# Redesigning a nanobody against Hydra L-dopachrome isomerase

The target is L-dopachrome isomerase from Hydra vulgaris: MPCLRIETNVSKESFNQEKMANELLEAIAKSMGKPIEYCMVVIVPDTLIFTGVDKTGKLPSVNASLMSIGCLGLKENKKLVAVLYPIIQKYLGVNEGLCYIQFKDVPSKDLSYKNMTFHDILG

The starting nanobody, numbered sequentially along its chain, is: QVQLVESGGALVQPGGSLRLSCAASGFTISLFLMRWYRQAPGKEREWVAGMNPFNGYTSYEDSVKGRFTISRDDARNTVYLQMNSLKPEDTAVYYCNVLTVKGYWGQGTQVTVSS

Predicted complex (target, then binder):
């Protein structure tokens, strides 16, 4: 159940959000070996982001997280980095040093779908 | 103050080539995503090509891939679009764009591909 959430200070009018989201959905599904219908991408533009190197919030920046039940780990996350960063940079122009992606492997008991936990669905 | 000035638009025959220029001032082009867009009559403005900050990696819309090349000259603070094997469907006003946290546009240059 991969869900990628991307928060960025880049304005929503400045890039094609639908194309970005669809490219990310395809990349996640392919890299993680999950059916695309179980993947989700959330893009939150126009978000205030300050960093220690940009206290004006004027450099393109990304705070992202990818949550999944399994299919994460050192090898898997390195593969995901290699596919996600080029797509994010293509659309948002963010410098690699201003783009953070957190990876969260969650137990099936900690995620719900269809009014159930995934523990009930997956066992 | 960010300024972008496009030039080099012309009337060319199908199969011809053209190089567009985008002179930038008020910022350093290598620090930001530089993009080319185009707008044909009666259509929405569409993305054509982009060049990433620093590493200079390029990306292209599918219909121009292999025919168009984005490049930059950091010393002149100028971005180029080399357009080869031009087709009538490439006819449009071409716009240069820089993405900081928001987009800034040039005035555009007209490219017409016609017999």
């Amino acid at each position: 159940m991969p869900c990628l959430r991307i928060e960025t200070n880049v304005s929503k009018e400045s890039f094609n959000q639908e194309k970005m989201a669809n490219e990310l959905l395809e990349a996640i599904a392919k890299s993680m070996g999950k059916p695309i219908e179980y993947c989700m991408v959330v893009i939150v533009p126009d978000t205030l982001i300050f960093t220690g190197v940009d206290k004006t919030g004027k450099l393109p920046s990304v705070n992202a997280s990818l949550m999944s039940i399994g299919c994460l780990g050192l090898k898997e996350n390195k593969k995901l980095v290699a596919v996600l960063y080029p797509i994010i940079q293509k659309y948002l122009g963010v410098n690699e040093g201003l783009c953070y992606i957190q990876f969260k492997d969650v137990p099936s008991k900690d995620l719900s779908y269809k009014n159930m936990t995934f523990h009930d669905i997956l066992g | 103050q960010v300024q972008l000035v496009e030039s080099g638009g012309a009337l060319v025959q199908p199969g011809g080539s053209l190089r567009l220029s985008c002179a930038a001032s008020g910022f350093t082009i290598s620090l930001f995503l530089m993009r080319w867009y185009r707008q044909a009559p009666g259509k929405e403005r569409e993305w054509v090509a982009g060049m990433n900050p620093f590493n200079g990696y390029t990306s292209y819309e599918d219909s121009v891939k292999g025919r168009f090349t984005i490049s930059r000259d950091d010393a002149r603070n100028t971005v180029y679009l080399q357009m080869n094997s031009l087709k009538p469907e490439d006819t449009a006003v071409y716009y240069c764009n820089v993405l900081t946290v928001k987009g800034y546009w040039g005035q555009g240059t007209q490219v017409t591909v016609s017999s």

Every structure and binding outcome here is a computed prediction, and nothing has been measured.

## 1. Asn55Leu/Ser59Ala

Asn55Leu/Ser59Ala is less likely to bind than the starting design, by the model. In CDR2, Asn55 only grazes the target's Gln89 and Glu96, while Ser59 rests against its Lys90. Both swaps remove polar groups beside polar target residues, which may be the cost, but the mutant has no reliable pose to inspect. The starting design remains the current lead.

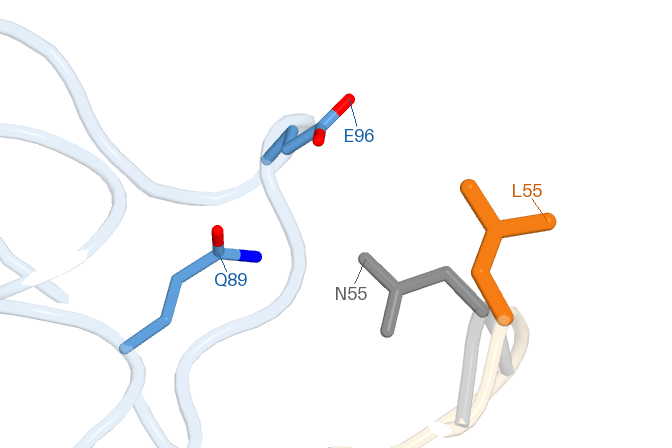
Asn55Leu laid onto the earlier pose near the target's Gln89 and Glu96, with the old side chain gray, the new one orange and target residues blue. Each close-up shows one of several predicted models, with close polar atoms joined by dashes; the text goes by what most predictions agree on, which may be fewer bonds.

## 2. Leu33Asn/Pro53Gln

With Leu33Asn/Pro53Gln, the predicted chance of binding falls sharply. Leu33 in CDR1 and Pro53 in CDR2 both pack against the target's Gly93. Glycine has no side chain, so neighbors can lie close to its backbone, and two polar amides probably cover it less well. The model cannot place this mutant with confidence.

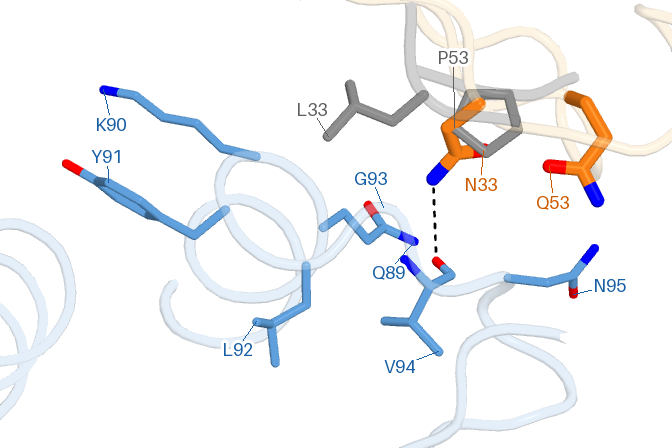
Leu33Asn/Pro53Gln beside the target's stretch from Gln89 to Asn95.

## 3. Pro53Tyr/Leu99Glu

The model rates Pro53Tyr/Leu99Glu far less likely to bind. Leu99, in CDR3, normally nestles against the target's Val10 and Leu92. Glutamate would bring a charge into that greasy spot, while tyrosine may crowd the target's Gly93. With no dependable pose, either could be responsible.

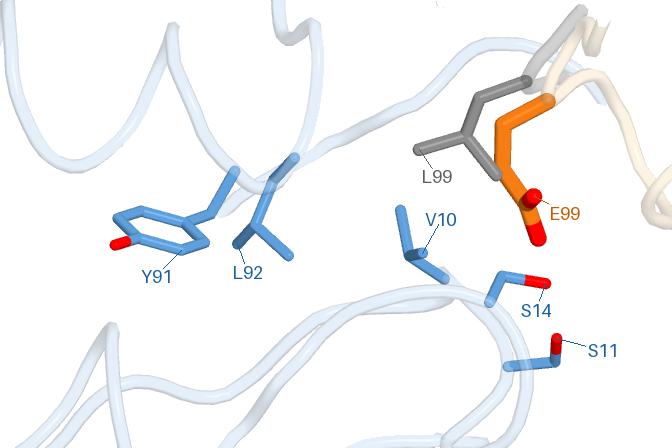
Leu99Glu laid onto the earlier pose, near the target's Val10, Tyr91 and Leu92.

## 4. Phe54Ser/Ser59Arg

Phe54Ser/Ser59Arg lowers the modelled likelihood of binding. It removes the CDR2 ring that lies against the target's Asn95 and puts a long, positive side chain next to the target's Lys90. Charge repulsion is a plausible cause, though the mutant's placement is too uncertain to check.

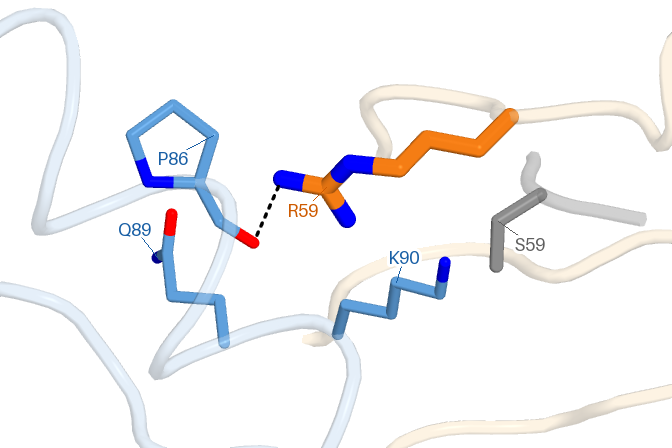
Ser59Arg near the target's Pro86, Gln89 and Lys90.

## 5. Phe32Val/Phe54Trp/Ser59Glu

Phe32Val/Phe54Trp/Ser59Glu comes out much less likely to bind in the model, with no trustworthy pose. Phe32 in CDR1 covers the target's Leu59 and Pro60, which valine may be too short to reach. Tryptophan adds bulk by the target's Asn95. Glutamate could in principle pair with the target's Lys90, but any benefit fails to rescue the combination.

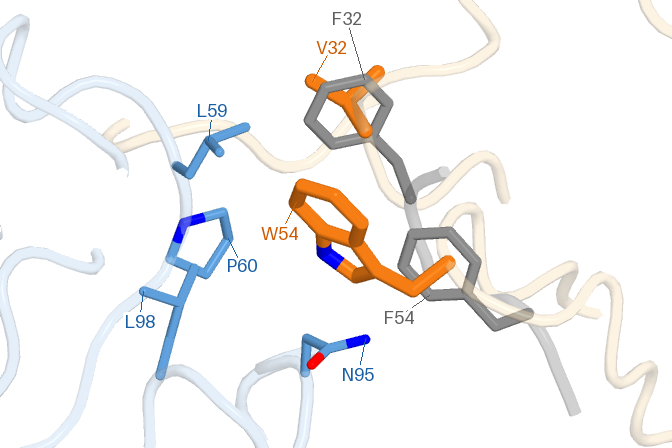
Phe54Trp and Phe32Val with the target's Leu59, Pro60, Asn95 and Leu98.

## 6. Leu33Val/Asn52Thr

For Leu33Val/Asn52Thr, binding is predicted to be far less likely, and no clear pose emerges. Asn52 in CDR2 only brushes the target's Gln89 and Lys90, so suspicion falls more on position 33. Valine stays hydrophobic but is a carbon shorter than leucine, and may fall short of the target's Gly93.

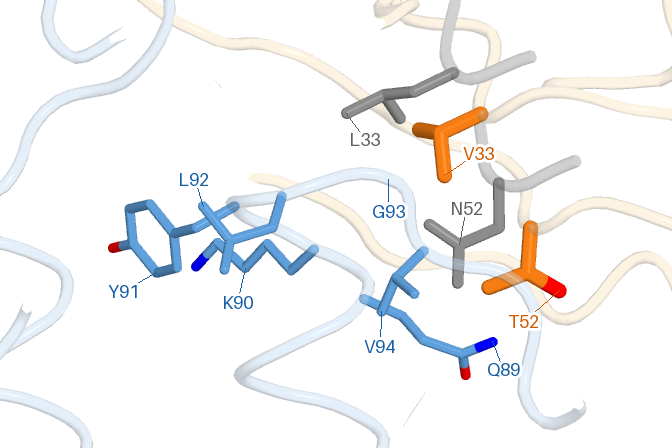
Leu33Val/Asn52Thr alongside the target's Gln89 through Val94.

## 7. Val101Ile/Gly103Ser

Val101Ile/Gly103Ser is more likely to bind, by the model, and becomes the current lead. Both swaps sit in CDR3. Like valine, Ile101 packs on the target's Asn9 and Lys58 and hydrogen bonds backbone to backbone with its Ser11, now with slightly more nonpolar surface.

Ser103 keeps glycine's backbone hydrogen bond to the target's Ser14 and adds side-chain hydrogen bonding and packing there. A small hydroxyl suits this polar loop, though the two swaps' contributions cannot be separated.

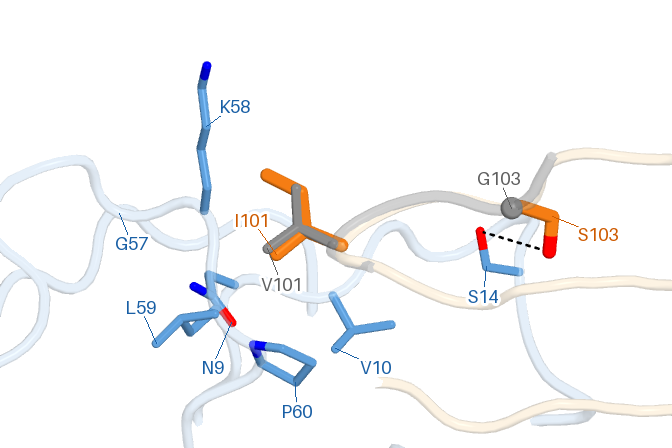
Val101Ile/Gly103Ser with the target's Asn9, Val10, Ser14 and Lys58.

## 8. Asn52Leu/Ile101Val/Lys102Arg

Against the new lead, Asn52Leu/Ile101Val/Lys102Arg is predicted to be less likely to bind. Leu52 gains packing on the target's Gln89, but the binder's Ser59 loses its contact with the target's Lys90. Val101 keeps isoleucine's partners, and Arg102, like lysine, only skims the target's Ser11 and Ser14. The lost contact or the smaller side chain at 101 may outweigh the gain.

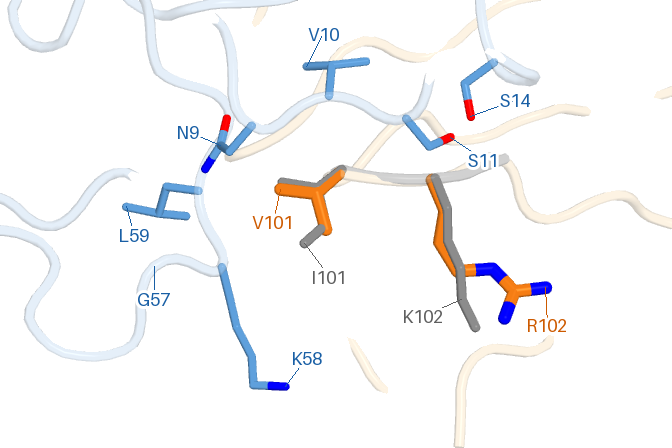
Ile101Val and Lys102Arg near the target's Asn9, Ser11, Ser14 and Lys58.

## 9. Leu33Val/Ser59Gly/Lys102Arg

The modelled odds of binding drop steeply with Leu33Val/Ser59Gly/Lys102Arg, and the pose becomes unreliable. Two of the swaps trim side chains that touch the target, at its Gly93 and Lys90, while position 102 had little contact to begin with. Leu33Val has now fared badly with different companions, which suggests that leucine's reach matters.

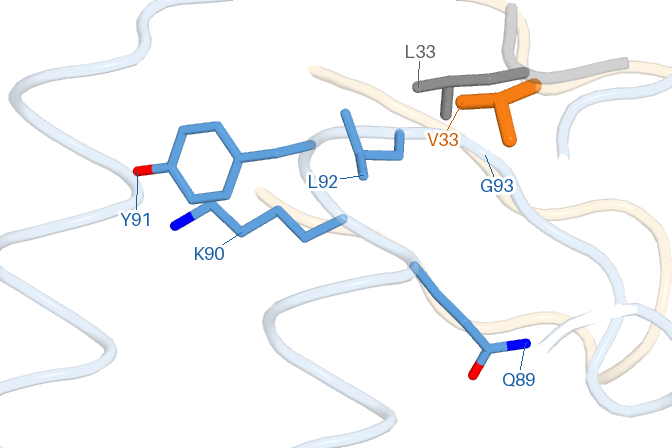
Leu33Val laid onto the earlier pose, beside the target's Gln89 through Gly93.

## 10. Ile29Val/Asn55Thr

Ile29Val/Asn55Thr leaves the nanobody less likely to bind, according to the model. Position 29 in CDR1 has no lasting target contact either way, and Thr55 gives up a faint one with the target's Glu96. Nearby, the binder's Phe54 picks up the target's Val94 while its Pro53 loses the target's Gly93. These peripheral swaps may shift how CDR2 sits.

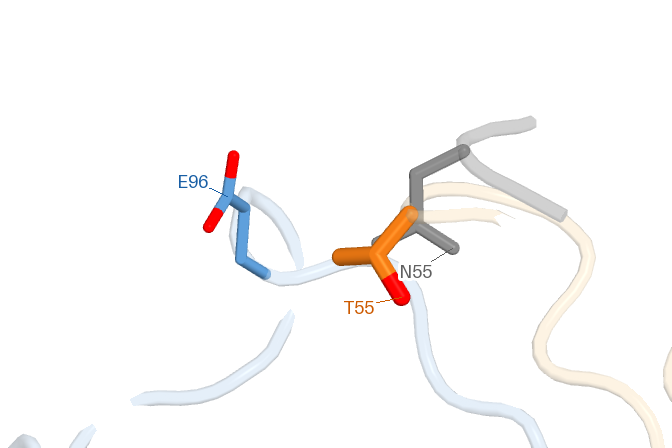
Asn55Thr near the target's Glu96.

## 11. Leu33His/Arg35Ser/Asn52Gly

The prediction for Leu33His/Arg35Ser/Asn52Gly is a much lower chance of binding, without a credible pose. Arg35 in CDR1 hydrogen bonds to the backbone of the target's Ser14, a distance serine is unlikely to span. Histidine also puts a polar ring against the target's Gly93, and glycine strips away the side chain near its Gln89.

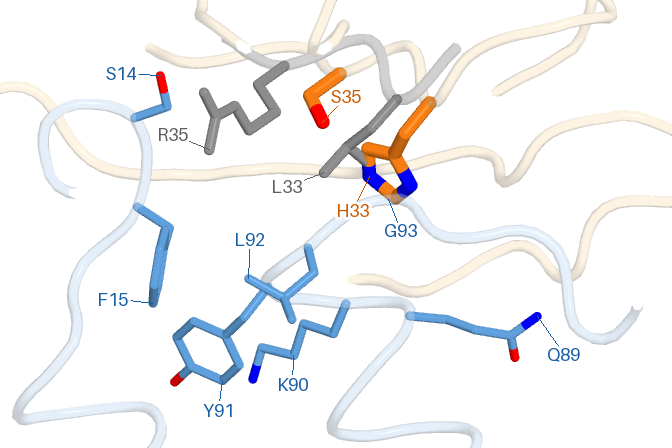
Leu33His/Arg35Ser with the target's Ser14, Phe15 and Gln89 through Gly93.

## 12. Asn52Val/Phe54Gly/Thr100Arg

Asn52Val/Phe54Gly/Thr100Arg raises the predicted likelihood of binding and takes over as the current lead. Val52 packs on the target's Gln89, which asparagine only grazed, plausibly against the nonpolar part of that side chain. Gly54 gives up the contact with the target's Asn95, so the phenylalanine is dispensable in this combination. In CDR3, Arg100 lightly touches the target's Lys58, Leu59 and Pro60, hardly more engaged than threonine. Val52 offers the most visible explanation, but it is not tested alone.

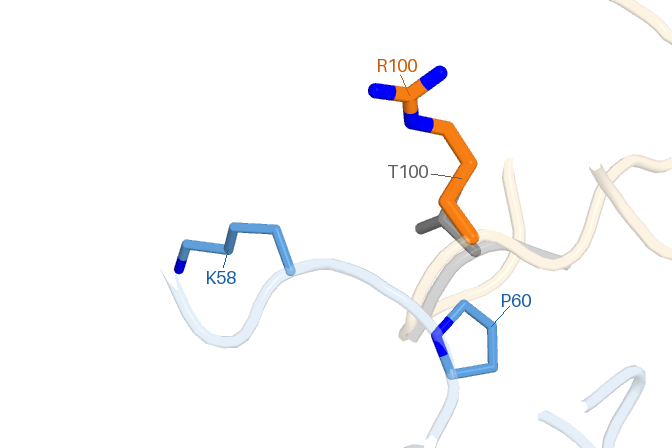
Thr100Arg near the target's Lys58 and Pro60.

## 13. Arg100Ile/Ile101Asn

By the model, Arg100Ile/Ile101Asn is far less likely to bind than the current lead. Ile100 remains a glancing contact. Asn101 keeps the backbone hydrogen bond to the target's Ser11 and the packing on its Lys58, but no longer packs on its Asn9. Despite these polar neighbors, the spot seems to favor a hydrophobic side chain.

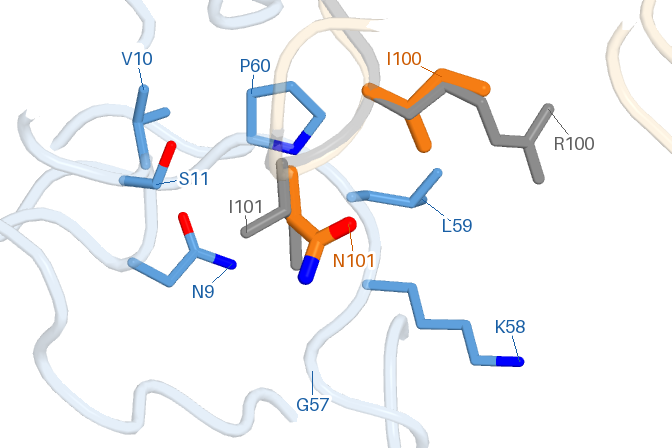
Ile101Asn and Arg100Ile with the target's Asn9, Ser11, Lys58 and Pro60.

## 14. Ser59Thr/Arg100Phe

With Ser59Thr/Arg100Phe, the model finds binding more likely, and this mutant becomes the current lead. Thr59 still packs on the target's Lys90, keeping a hydroxyl and adding a methyl that could suit lysine's hydrocarbon stem. Phe100 lightly touches the target's Val10, Lys58 and Pro60, and removes a positive charge beside that lysine. The binder's Ile101 also gains further backbone hydrogen bonding to the target's Ser11, hinting at a better-seated CDR3.

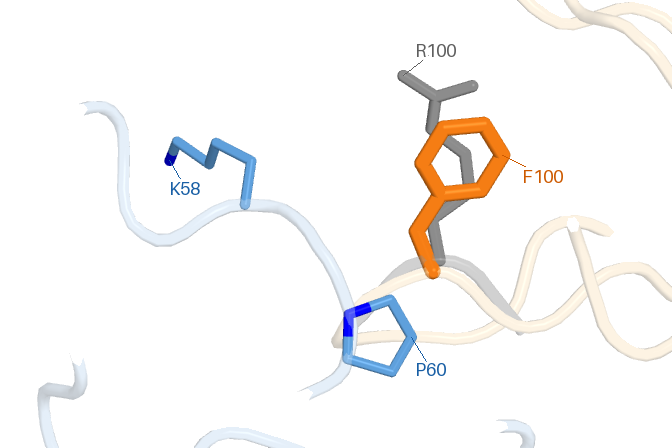
Arg100Phe near the target's Lys58 and Pro60.

## 15. Phe100Thr/Ile101Val

Phe100Thr/Ile101Val, which restores two starting residues, makes binding much less likely in the model. Thr100 loses only a faint touch on the target's Lys58, and Val101 retains all of isoleucine's partners and hydrogen bonds. The contacts do not explain so large a drop, though smaller side chains may fill the space less snugly.

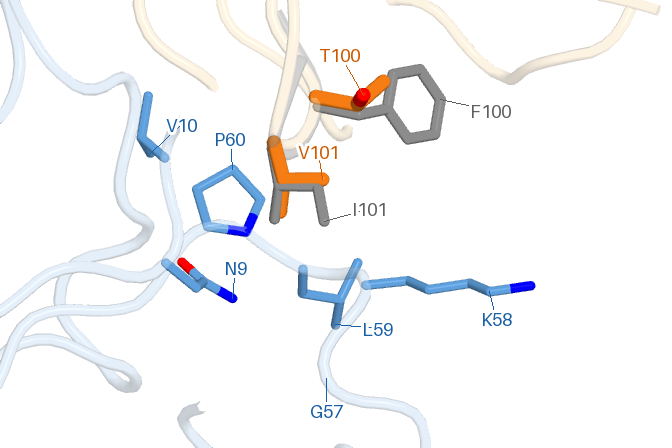
Ile101Val and Phe100Thr near the target's Asn9, Val10, Lys58 and Pro60.

## 16. Val52Ser/Ile101Thr

A large fall in the predicted chance of binding follows Val52Ser/Ile101Thr. Ser52 only brushes the target's Gln89, where valine packed. Thr101 still meets the target's Asn9 and Lys58 and pairs with the backbone of its Ser11, but loses the recently gained hydrogen bonding there. Both swaps trade hydrocarbon for a hydroxyl, which probably loosens the fit.

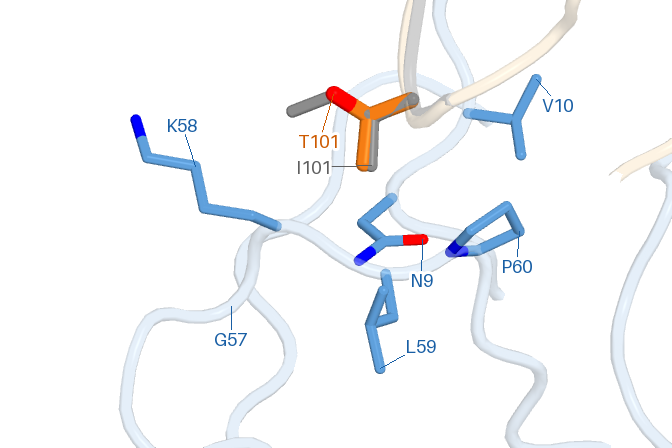
Ile101Thr with the target's Asn9, Val10 and Gly57 through Pro60.

## 17. Phe32Leu/Leu99Val

The model judges Phe32Leu/Leu99Val far less likely to bind and settles on no firm pose. In the current lead, Phe32 rests on the target's Leu59, and Leu99 on its Val10 and Leu92. Both replacements are hydrophobic but smaller, so size and shape appear to matter at one or both sites.

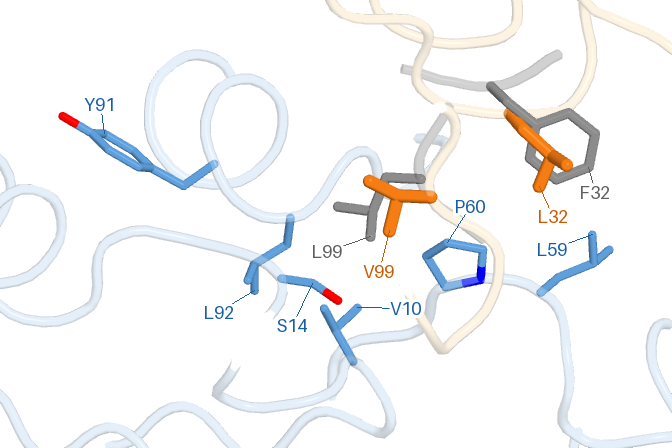
Leu99Val and Phe32Leu with the target's Val10, Leu59, Pro60 and Leu92.

## 18. Ile101Phe/Ser103Leu

Ile101Phe/Ser103Leu is also much less likely to bind, by the model, and lacks a convincing pose. In the current lead, these positions hydrogen bond through their backbones to the target's Ser11 and Ser14. Bulkier side chains may push CDR3 too far out to keep those bonds.

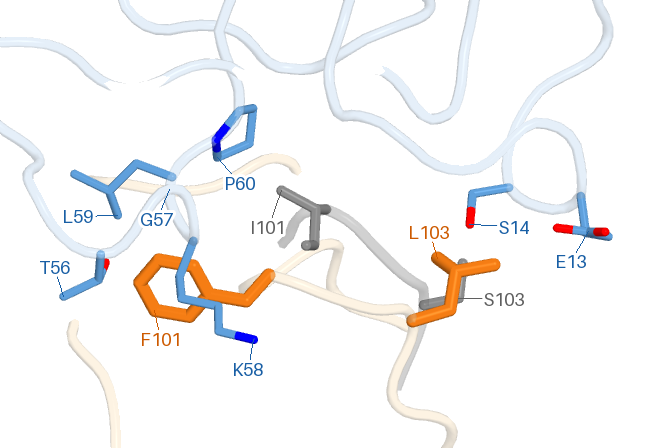
Ile101Phe/Ser103Leu laid onto the earlier pose, near the target's Glu13, Ser14 and Thr56 through Pro60.

## The final design and what this target wants

The best design overall is mutant 14, which carries Asn52Val/Phe54Gly/Ser59Thr/Thr100Phe/Val101Ile/Gly103Ser. By the model it is far more likely to bind than the starting nanobody, although its interface is predicted with only moderate confidence.

Its sequence is: QVQLVESGGALVQPGGSLRLSCAASGFTISLFLMRWYRQAPGKEREWVAGMVPGNGYTTYEDSVKGRFTISRDDARNTVYLQMNSLKPEDTAVYYCNVLFIKSYWGQGTQVTVSS

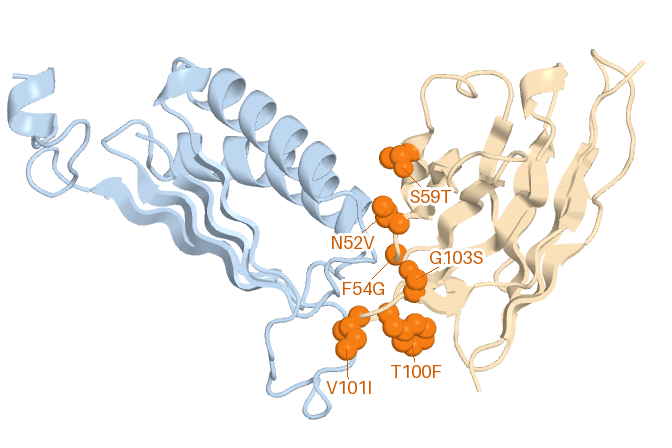
The final complex, with the target pale blue, the binder pale orange and side chains that differ from the start as orange spheres.

Every mutant combines swaps, so preferences at single positions are inferences. In CDR3, the predictions favor Leu99 against the target's Val10 and Leu92, and Ile101 against its Asn9 and Lys58, with backbone bonding to its Ser11. Mutants with smaller, polar or aromatic residues at 101 all fall behind their leads. Phenylalanine is favored at 100 despite its light contact, as is a small serine at 103, though only its backbone bond to the target's Ser14 persists.

In CDR1, the predictions favor keeping Phe32 on the target's Leu59, Leu33 on its Gly93, and the long Arg35 reaching the backbone of its Ser14. In CDR2, Pro53 also covers the target's Gly93, while compact, branched Val52 and Thr59 meet the target's helix at Gln89 and Lys90, joined at that lysine by framework Trp47. Position 54 can do without a side chain.

Overall, the predictions favor closely fitted, mostly nonpolar side chains around CDR3's backbone hydrogen bonds. They disfavor shrinking the binder's residues at 32, 33 or 99, making 33, 99 or 101 polar, placing a charge at 59, or adding bulk at 101 and 103 together.